# A nanobody against a Pelagibacterium response regulator

The nanobody covers a patch of helix, strand and loop on a response regulator from Pelagibacterium. All complexes here are predicted structures, and the effects on binding are computed from them rather than measured.

Target: MNVHYLPADAPILIIDDEFLVLWMLQDELQRLGFRSIHTASNVDSSLALVNDREFSFAFLDVNLGEQKSFPIAKVLQERGIPFAFVTGYGRAGLEGKFEETAVLHKPVSRAAIDEVVAIAH

Starting nanobody: QVQLVESGGGLVQAGGSLRLSCAASGSDFIINLMGWYRQAPGKQRELVAVIQIPGKAIYADSVEGRSTISSDNAKNTVYLQLSSLKPEDTAVYYCNAFVSSLRDPGLVDGYWGQGTQVTVSS

Predicted structure:
Amino acid sequence: MNVHYLPADAPILIIDDEFLVLWMLQDELQRLGFRSIHTASNVDSSLALVNDREFSFAFLDVNLGEQKSFPIAKVLQERGIPFAFVTGYGRAGLEGKFEETAVLHKPVSRAAIDEVVAIAH
Amino acid sequence: QVQLVESGGGLVQAGGSLRLSCAASGSDFIINLMGWYRQAPGKQRELVAVIQIPGKAIYADSVEGRSTISSDNAKNTVYLQLSSLKPEDTAVYYCNAFVSSLRDPGLVDGYWGQGTQVTVSS
Repeated sequence: MNVHYLPADAPILIIDDEFLVLWMLQDELQRLGFRSIHTASNVDSSLALVNDREFSFAFLDVNLGEQKSFPIAKVLQERGIPFAFVTGYGRAGLEGKFEETAVLHKPVSRAAIDEVVAIAH
Repeated sequence: QVQLVESGGGLVQAGGSLRLSCAASGSDFIINLMGWYRQAPGKQRELVAVIQIPGKAIYADSVEGRSTISSDNAKNTVYLQLSSLKPEDTAVYYCNAFVSSLRDPGLVDGYWGQGTQVTVSS
């Protein structure tokens, strides 16, 4: 396995407006050993979190209610913070944007999480 | 600040039933989702059931058909009814909740209770 993956105390951000998805992804990350997991469910709260602190990785749903998560993704790119999109419909929801960004298909496996976190070094 | 307190554990004979309660206390919060986990000696913590509030419940295979999770939103309390108990159900049961403040509902925080012991004798 790649030796560049994140330490257990690395702060991870999860953004999704579906609370069951937030819970399930947090559970998988905790099983992988991550201890600093931060969650938000809308664009405004997510931007506030990102502006307040640094994250080592982020998982973003594409749709947060009627808004896209693209403003958050743009801030993460500008700060060089690695992230992946989490979606039920693949890259089609990205509308041709963020073509270099990893996309995880829901439901997200533990192996898929480990792969994208390891690549983000 | 939100605190979660479990109750309803104890000693029960195999084939019996227990109702576990998890009460959330604090000010200016909404419980979005609550789950029950359990940890037997020498084992990893495992999911038992989770419920969205409001919404649907999901159960682990090991308790499906033998458990019901429900909520009383007026009391900020979630219940786990366990029936047809087996000795392998012996564990400390923990509740876990995703909570939002009323002032910033998009900011979600996770909380854990201290646990309640369930012991099923054969």

Numbering runs sequentially along each chain, without an antibody scheme. Residues are the nanobody's unless marked as the target's. The starting design is the first running best.

## Valine in place of Phe98, glycine in place of Leu107

Q: What do smaller CDR3 side chains do?

A: The mutant ranks far worse, with no reliable pose. Phe98 lies against target Leu22, Trp23 and Gln26, and Leu107 against target Leu49, so shrinking both probably removes too much nonpolar contact.

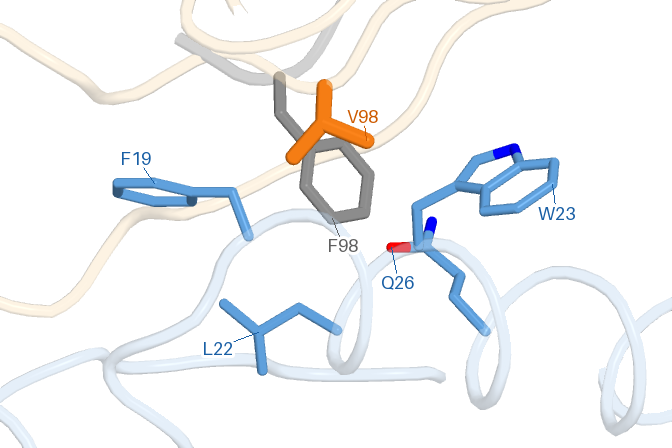
Valine in place of Phe98 near target Leu22, Trp23 and Gln26 (old side chain gray, new orange, target blue). Throughout, dashed lines are the polar contacts of just the one model drawn; the text counts only contacts that most of the models share.

## Arginine in place of Asp104, leucine in place of Gly106

Q: How do larger CDR3 residues fare?

A: Predicted binding falls sharply, and the placement is uncertain. In the running best, Asp104 hydrogen-bonds to target Ser45, and Gly106 bonds backbone to backbone with target Ser41. Either swap could disturb this close approach.

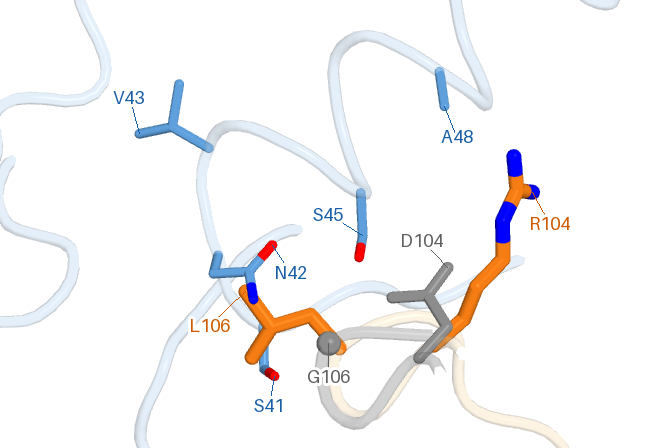
Arg104 and Leu106 overlaid on the earlier pose, near target Ser41 and Ser45.

## Aspartate in place of Phe98, asparagine in place of Gly106

Q: What about polar residues here?

A: This pair ranks far worse and yields no dependable complex. Aspartate is likely a poor substitute for a ring beside target Leu22 and Trp23, though Asn106 may also contribute.

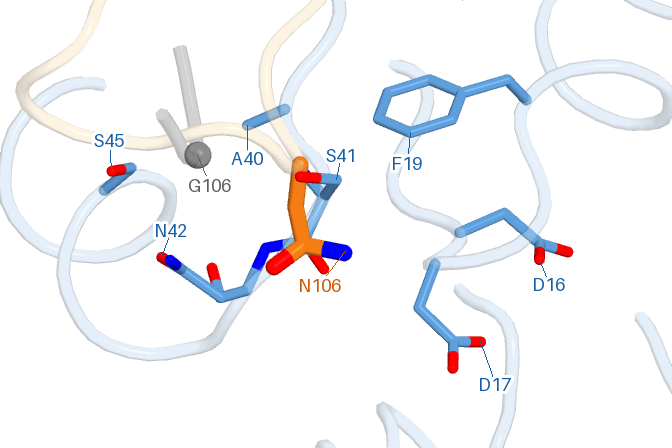
Asn106 overlaid on the earlier pose, near target Ser41 and Asn42.

## Alanine in place of Asn32, leucine in place of Lys56, phenylalanine in place of Ile58, asparagine in place of Gly106

Q: What happens when all three CDRs change?

A: Much weaker binding is predicted, without a trustworthy pose. The swaps alter contacts with target Phe19 (Asn32), Leu20 (Ile58) and Ser41 (Gly106), while Lys56 has no steady partner. No single cause can be isolated.

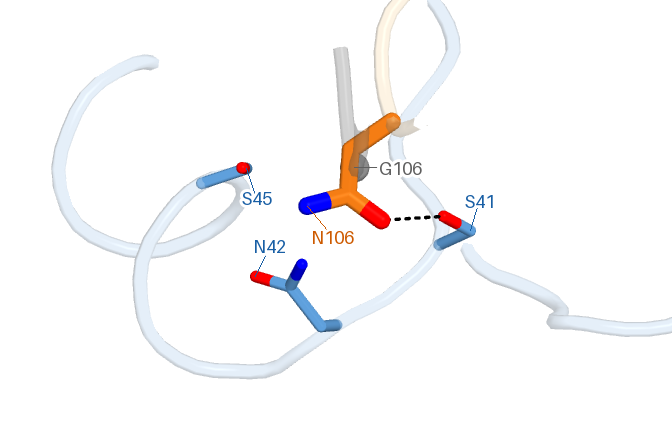
Asn106 near target Ser41, Asn42 and Ser45.

## Threonine in place of Ser100, alanine in place of Leu107

Q: How do these CDR3 swaps compare?

A: The mutant ranks worse. Position 100 only grazes target Phe19 either way, but Ala107 loses leucine's contact with target Leu49, the likelier cause. A new contact between Trp112 and target Gln30 does not compensate.

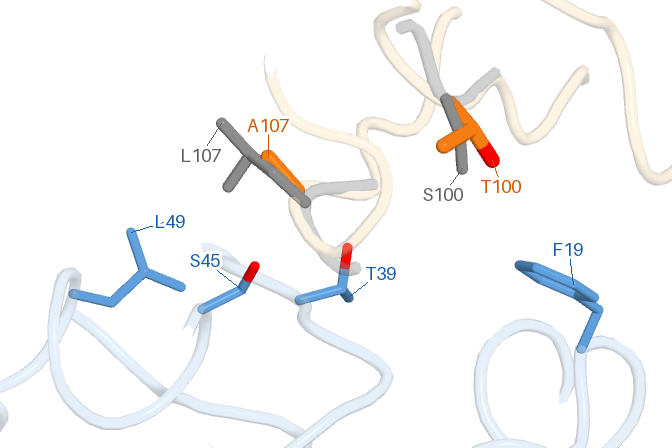
Ala107 and Thr100 with target Phe19, Thr39, Ser45 and Leu49.

## Isoleucine in place of Asn32, asparagine in place of Pro105, tyrosine in place of Gly106, threonine in place of Val108

Q: What follows from reworking CDR3 alongside CDR1?

A: The ranking drops steeply, and no convincing pose emerges. Gly106 and Val108 normally pair their backbones with target Ser41 and Thr39, and Val108 and Asn32 touch target Phe19. Several contacts are therefore at risk together.

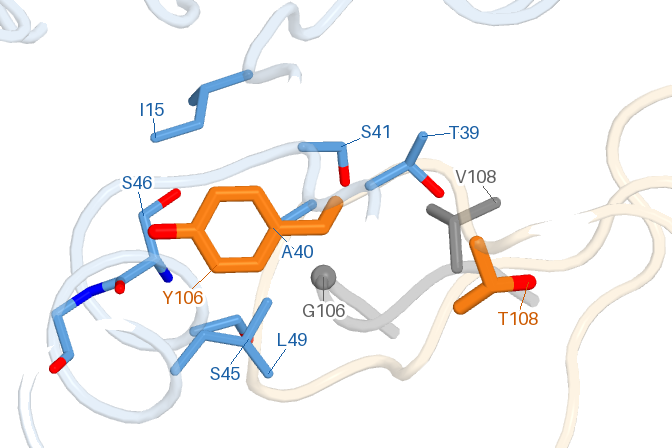
Tyr106 and Thr108 overlaid on the earlier pose, near target Thr39 and Ser41.

## Valine in place of Gly106, glutamate in place of Leu107

Q: How do branching and charge affect this stretch?

A: They are predicted to diminish binding greatly, leaving the pose unresolved. Valine restricts the backbone that meets target Ser41, and glutamate would face nonpolar target Leu49. Either may be responsible.

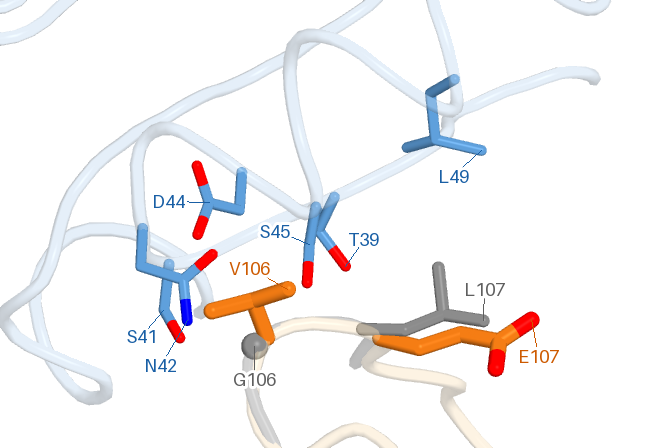
Val106 and Glu107 overlaid on the earlier pose, near target Ser41 and Leu49.

## Methionine in place of Phe98, isoleucine in place of Val108

Q: What does exchanging nonpolar residues do?

A: The mutant ranks far better and becomes the running best. Flexible Met98 keeps phenylalanine's contacts with target Leu22 and Trp23. Ile108 retains valine's backbone bonds to target Thr39 and contact with target Phe19, while also reaching target Ala40 and Ser41. The fit is probably snugger, but the swaps share the credit.

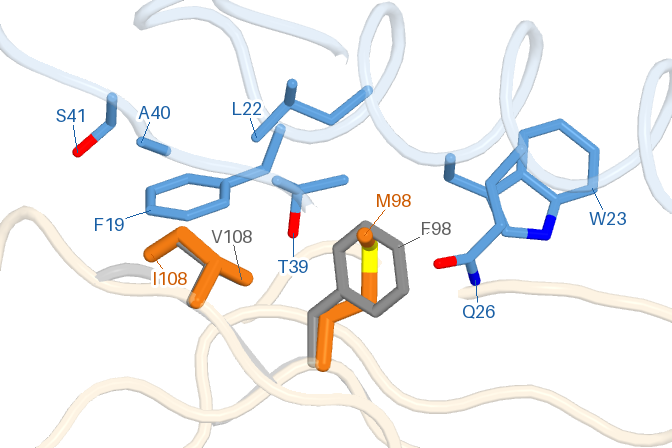
Ile108 and Met98 with target Phe19, Leu22, Trp23 and Thr39.

## Isoleucine in place of Asp104, leucine in place of Ile108

Q: How does a more hydrophobic CDR3 fare?

A: It is predicted to bind much more weakly. Ile104 cannot make aspartate's hydrogen bond to target Ser45, and Leu108 trades target Ser41 for Leu22. New backbone bonds from Pro105 and Gly106 do not make up the difference.

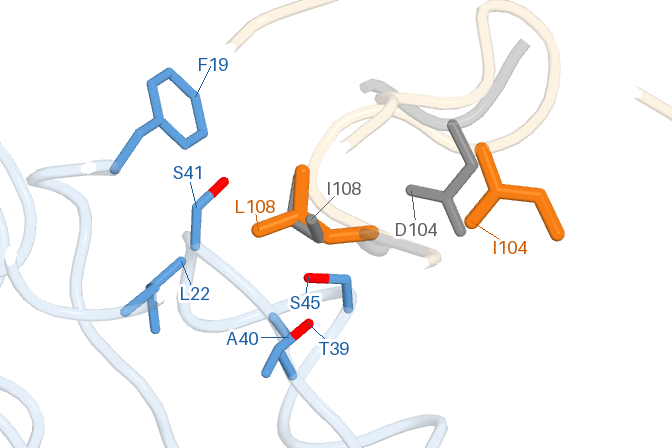
Leu108 and Ile104 with target Leu22, Ser41 and Ser45.

## Valine in place of Lys56, phenylalanine in place of Gly106

Q: What do these CDR2 and CDR3 swaps bring?

A: They bring a far worse ranking. Lys56 rests on target Leu20 in the running best, and valine loses that contact. Phe106 keeps the backbone bond to target Ser41 and adds contact with target Asn42, so any cost there is not evident from the contacts.

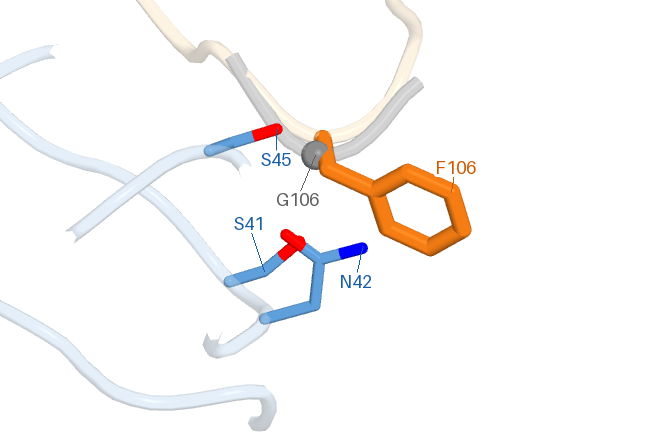
Phe106 near target Ser41, Asn42 and Ser45.

## Methionine in place of Gln52, leucine in place of Asp104

Q: What if two polar residues turn nonpolar?

A: Predicted binding weakens greatly. Met52 touches target Leu20 as glutamine does, and Ile108 gains target Leu22, but Leu104 has no lasting partner. Losing the bond to target Ser45 again is the probable cost.

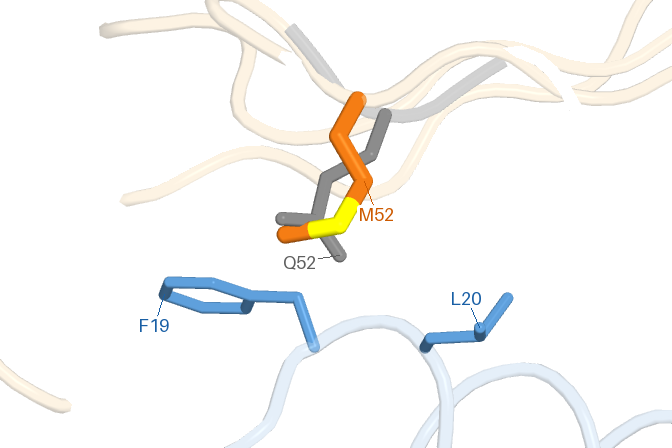
Met52 beside target Phe19 and Leu20.

## Lysine in place of Met98, threonine in place of Pro105

Q: What does a positive charge do at 98?

A: The mutant ranks far worse. Lys98 hydrogen-bonds to target Gln26 but gives up target Leu22 and Trp23, while position 105 still only brushes target Ser41. Nonpolar contact appears more valuable at 98 than this bond.

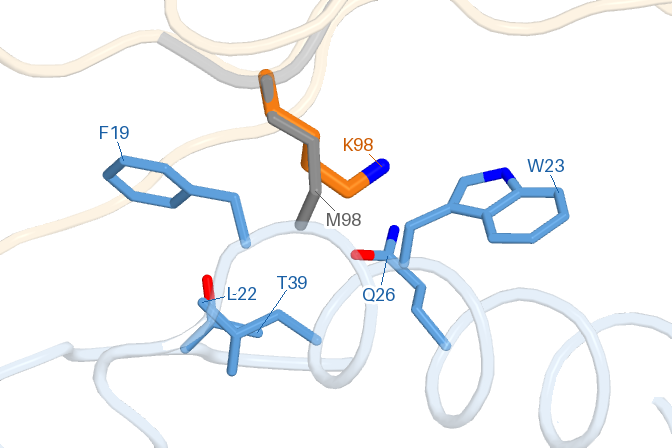
Lys98 near target Leu22, Trp23 and Gln26.

## Histidine in place of Asn32, valine in place of Ile58

Q: How do these CDR1 and CDR2 swaps fare?

A: The mutant ranks better and is the new running best. His32, like asparagine, contacts target Phe19, perhaps offering it a broader face. Val58 loosens its contact with target Leu20. The contacts alone do not explain the gain.

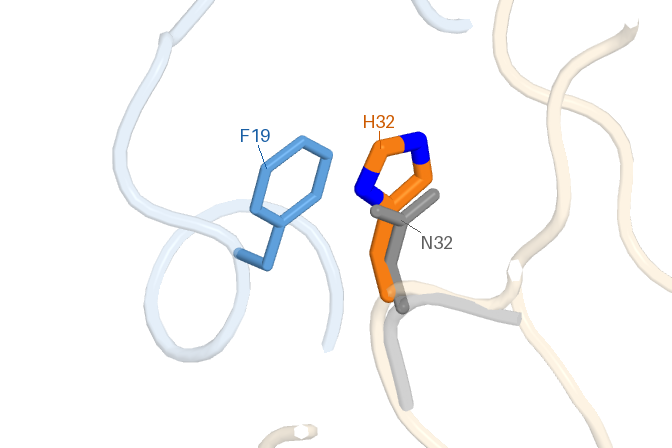
His32 beside target Phe19.

## Threonine in place of Gly106, valine in place of Ile108

Q: What happens where CDR3 pairs with the target's backbone?

A: The mutant ranks far worse, with no credible pose. The starting design docks with Val108, so suspicion falls on Thr106, which may hinder the approach to target Ser41.

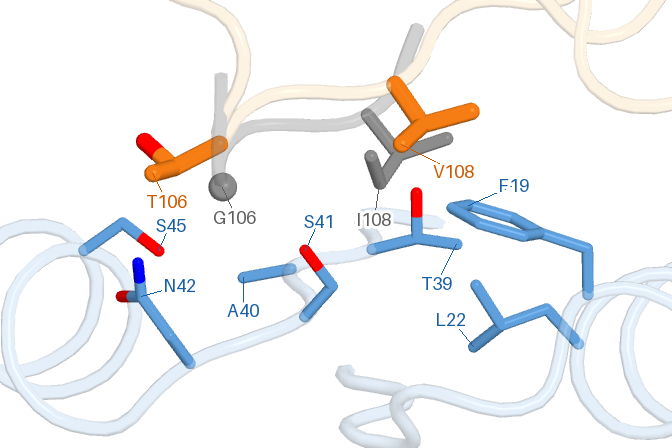
Val108 and Thr106 near target Phe19, Thr39 and Ser41.

## Phenylalanine in place of Leu107, tyrosine in place of Ile108

Q: What do aromatic rings do here?

A: They are predicted to diminish binding sharply. Phe107 adds contact with target Ser45 and Tyr108 hydrogen-bonds to target Ser41, but the backbone bonds to target Thr39 and Asp104's bond to target Ser45 disappear. The rings probably displace the loop.

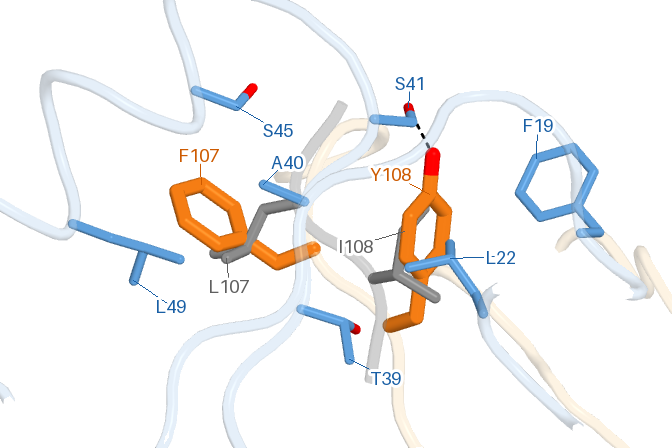
Tyr108 and Phe107 with target Thr39, Ser41, Ser45 and Leu49.

## Isoleucine in place of Leu107, leucine in place of Ile108, glutamate in place of Asp109, threonine in place of Gly110

Q: How do four consecutive CDR3 swaps fare?

A: The ranking is about level, so the running best stays. Ile107 keeps target Leu49, Leu108 keeps the bonds to target Thr39, and Thr110 gains one to target Gln26. Position 109 remains unengaged. Leu108 seems tolerable, suggesting that its earlier pairing with Ile104 suffered mainly from losing aspartate.

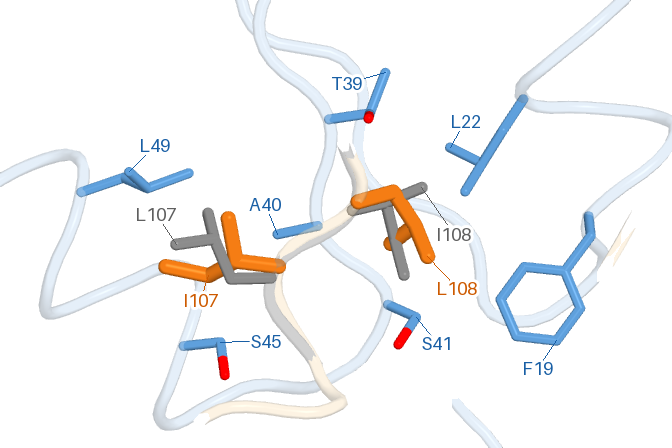
Leu108 and Ile107 with target Phe19, Thr39 and Leu49.

## Threonine in place of Gln52, arginine in place of Leu102, isoleucine in place of Leu107, threonine in place of Gly110

Q: What does this CDR2 and CDR3 combination do?

A: It is predicted to bind more tightly and becomes the running best. Ile107 touches target Ser45 as well as Leu49, and Thr110 bonds to target Gln26. Thr52 keeps target Leu20, and position 102 has no steady partner before or after. Ile107 and Thr110 also appear in the level mutant, so they cannot claim the gain alone.

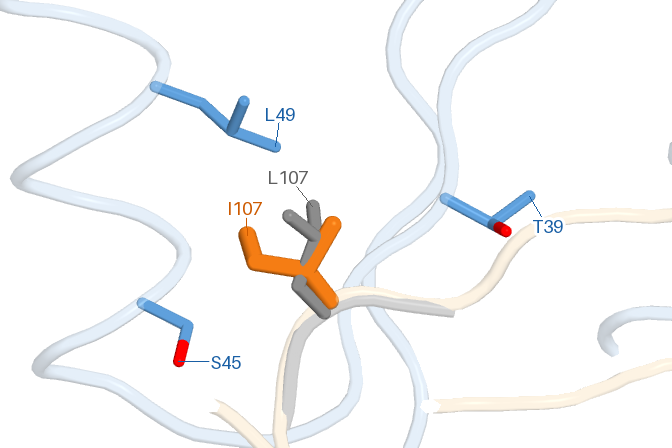
Ile107 with target Thr39, Ser45 and Leu49.

## What this target wants from a binder

The overall best carries His32, Thr52, Val58, Met98, Arg102, Ile107, Ile108 and Thr110. It ranks far better than the start, with a confidently predicted interface.

Final nanobody: QVQLVESGGGLVQAGGSLRLSCAASGSDFIIHLMGWYRQAPGKQRELVAVITIPGKAVYADSVEGRSTISSDNAKNTVYLQLSSLKPEDTAVYYCNAMVSSRRDPGIIDTYWGQGTQVTVSS

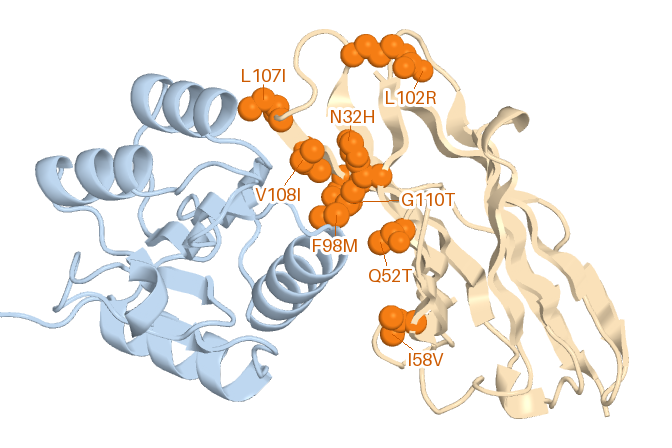
The final complex, target pale blue and nanobody pale orange, with changed side chains as orange spheres.

The predictions favor largely nonpolar cover for target Phe19, Leu20, Leu22 and Trp23. Met98 supplies part of it, along with the untested Leu33, Leu47 and Val50. Framework Tyr37, also unchanged, hydrogen-bonds to target Trp23 and Asp27.

In CDR3, they favor medium aliphatic side chains at 107 and 108, preserving contact with target Leu49 and backbone pairing with target Thr39. They also favor Asp104 for target Ser45 and Gly106 beside target Ser41, while Thr110 can add a bond to target Gln26.

The predictions argue against charge at 98, small or charged residues at 107, paired rings at 107 and 108, and replacing Asp104 or Gly106. Every mutant combines swaps, so these preferences remain inferences.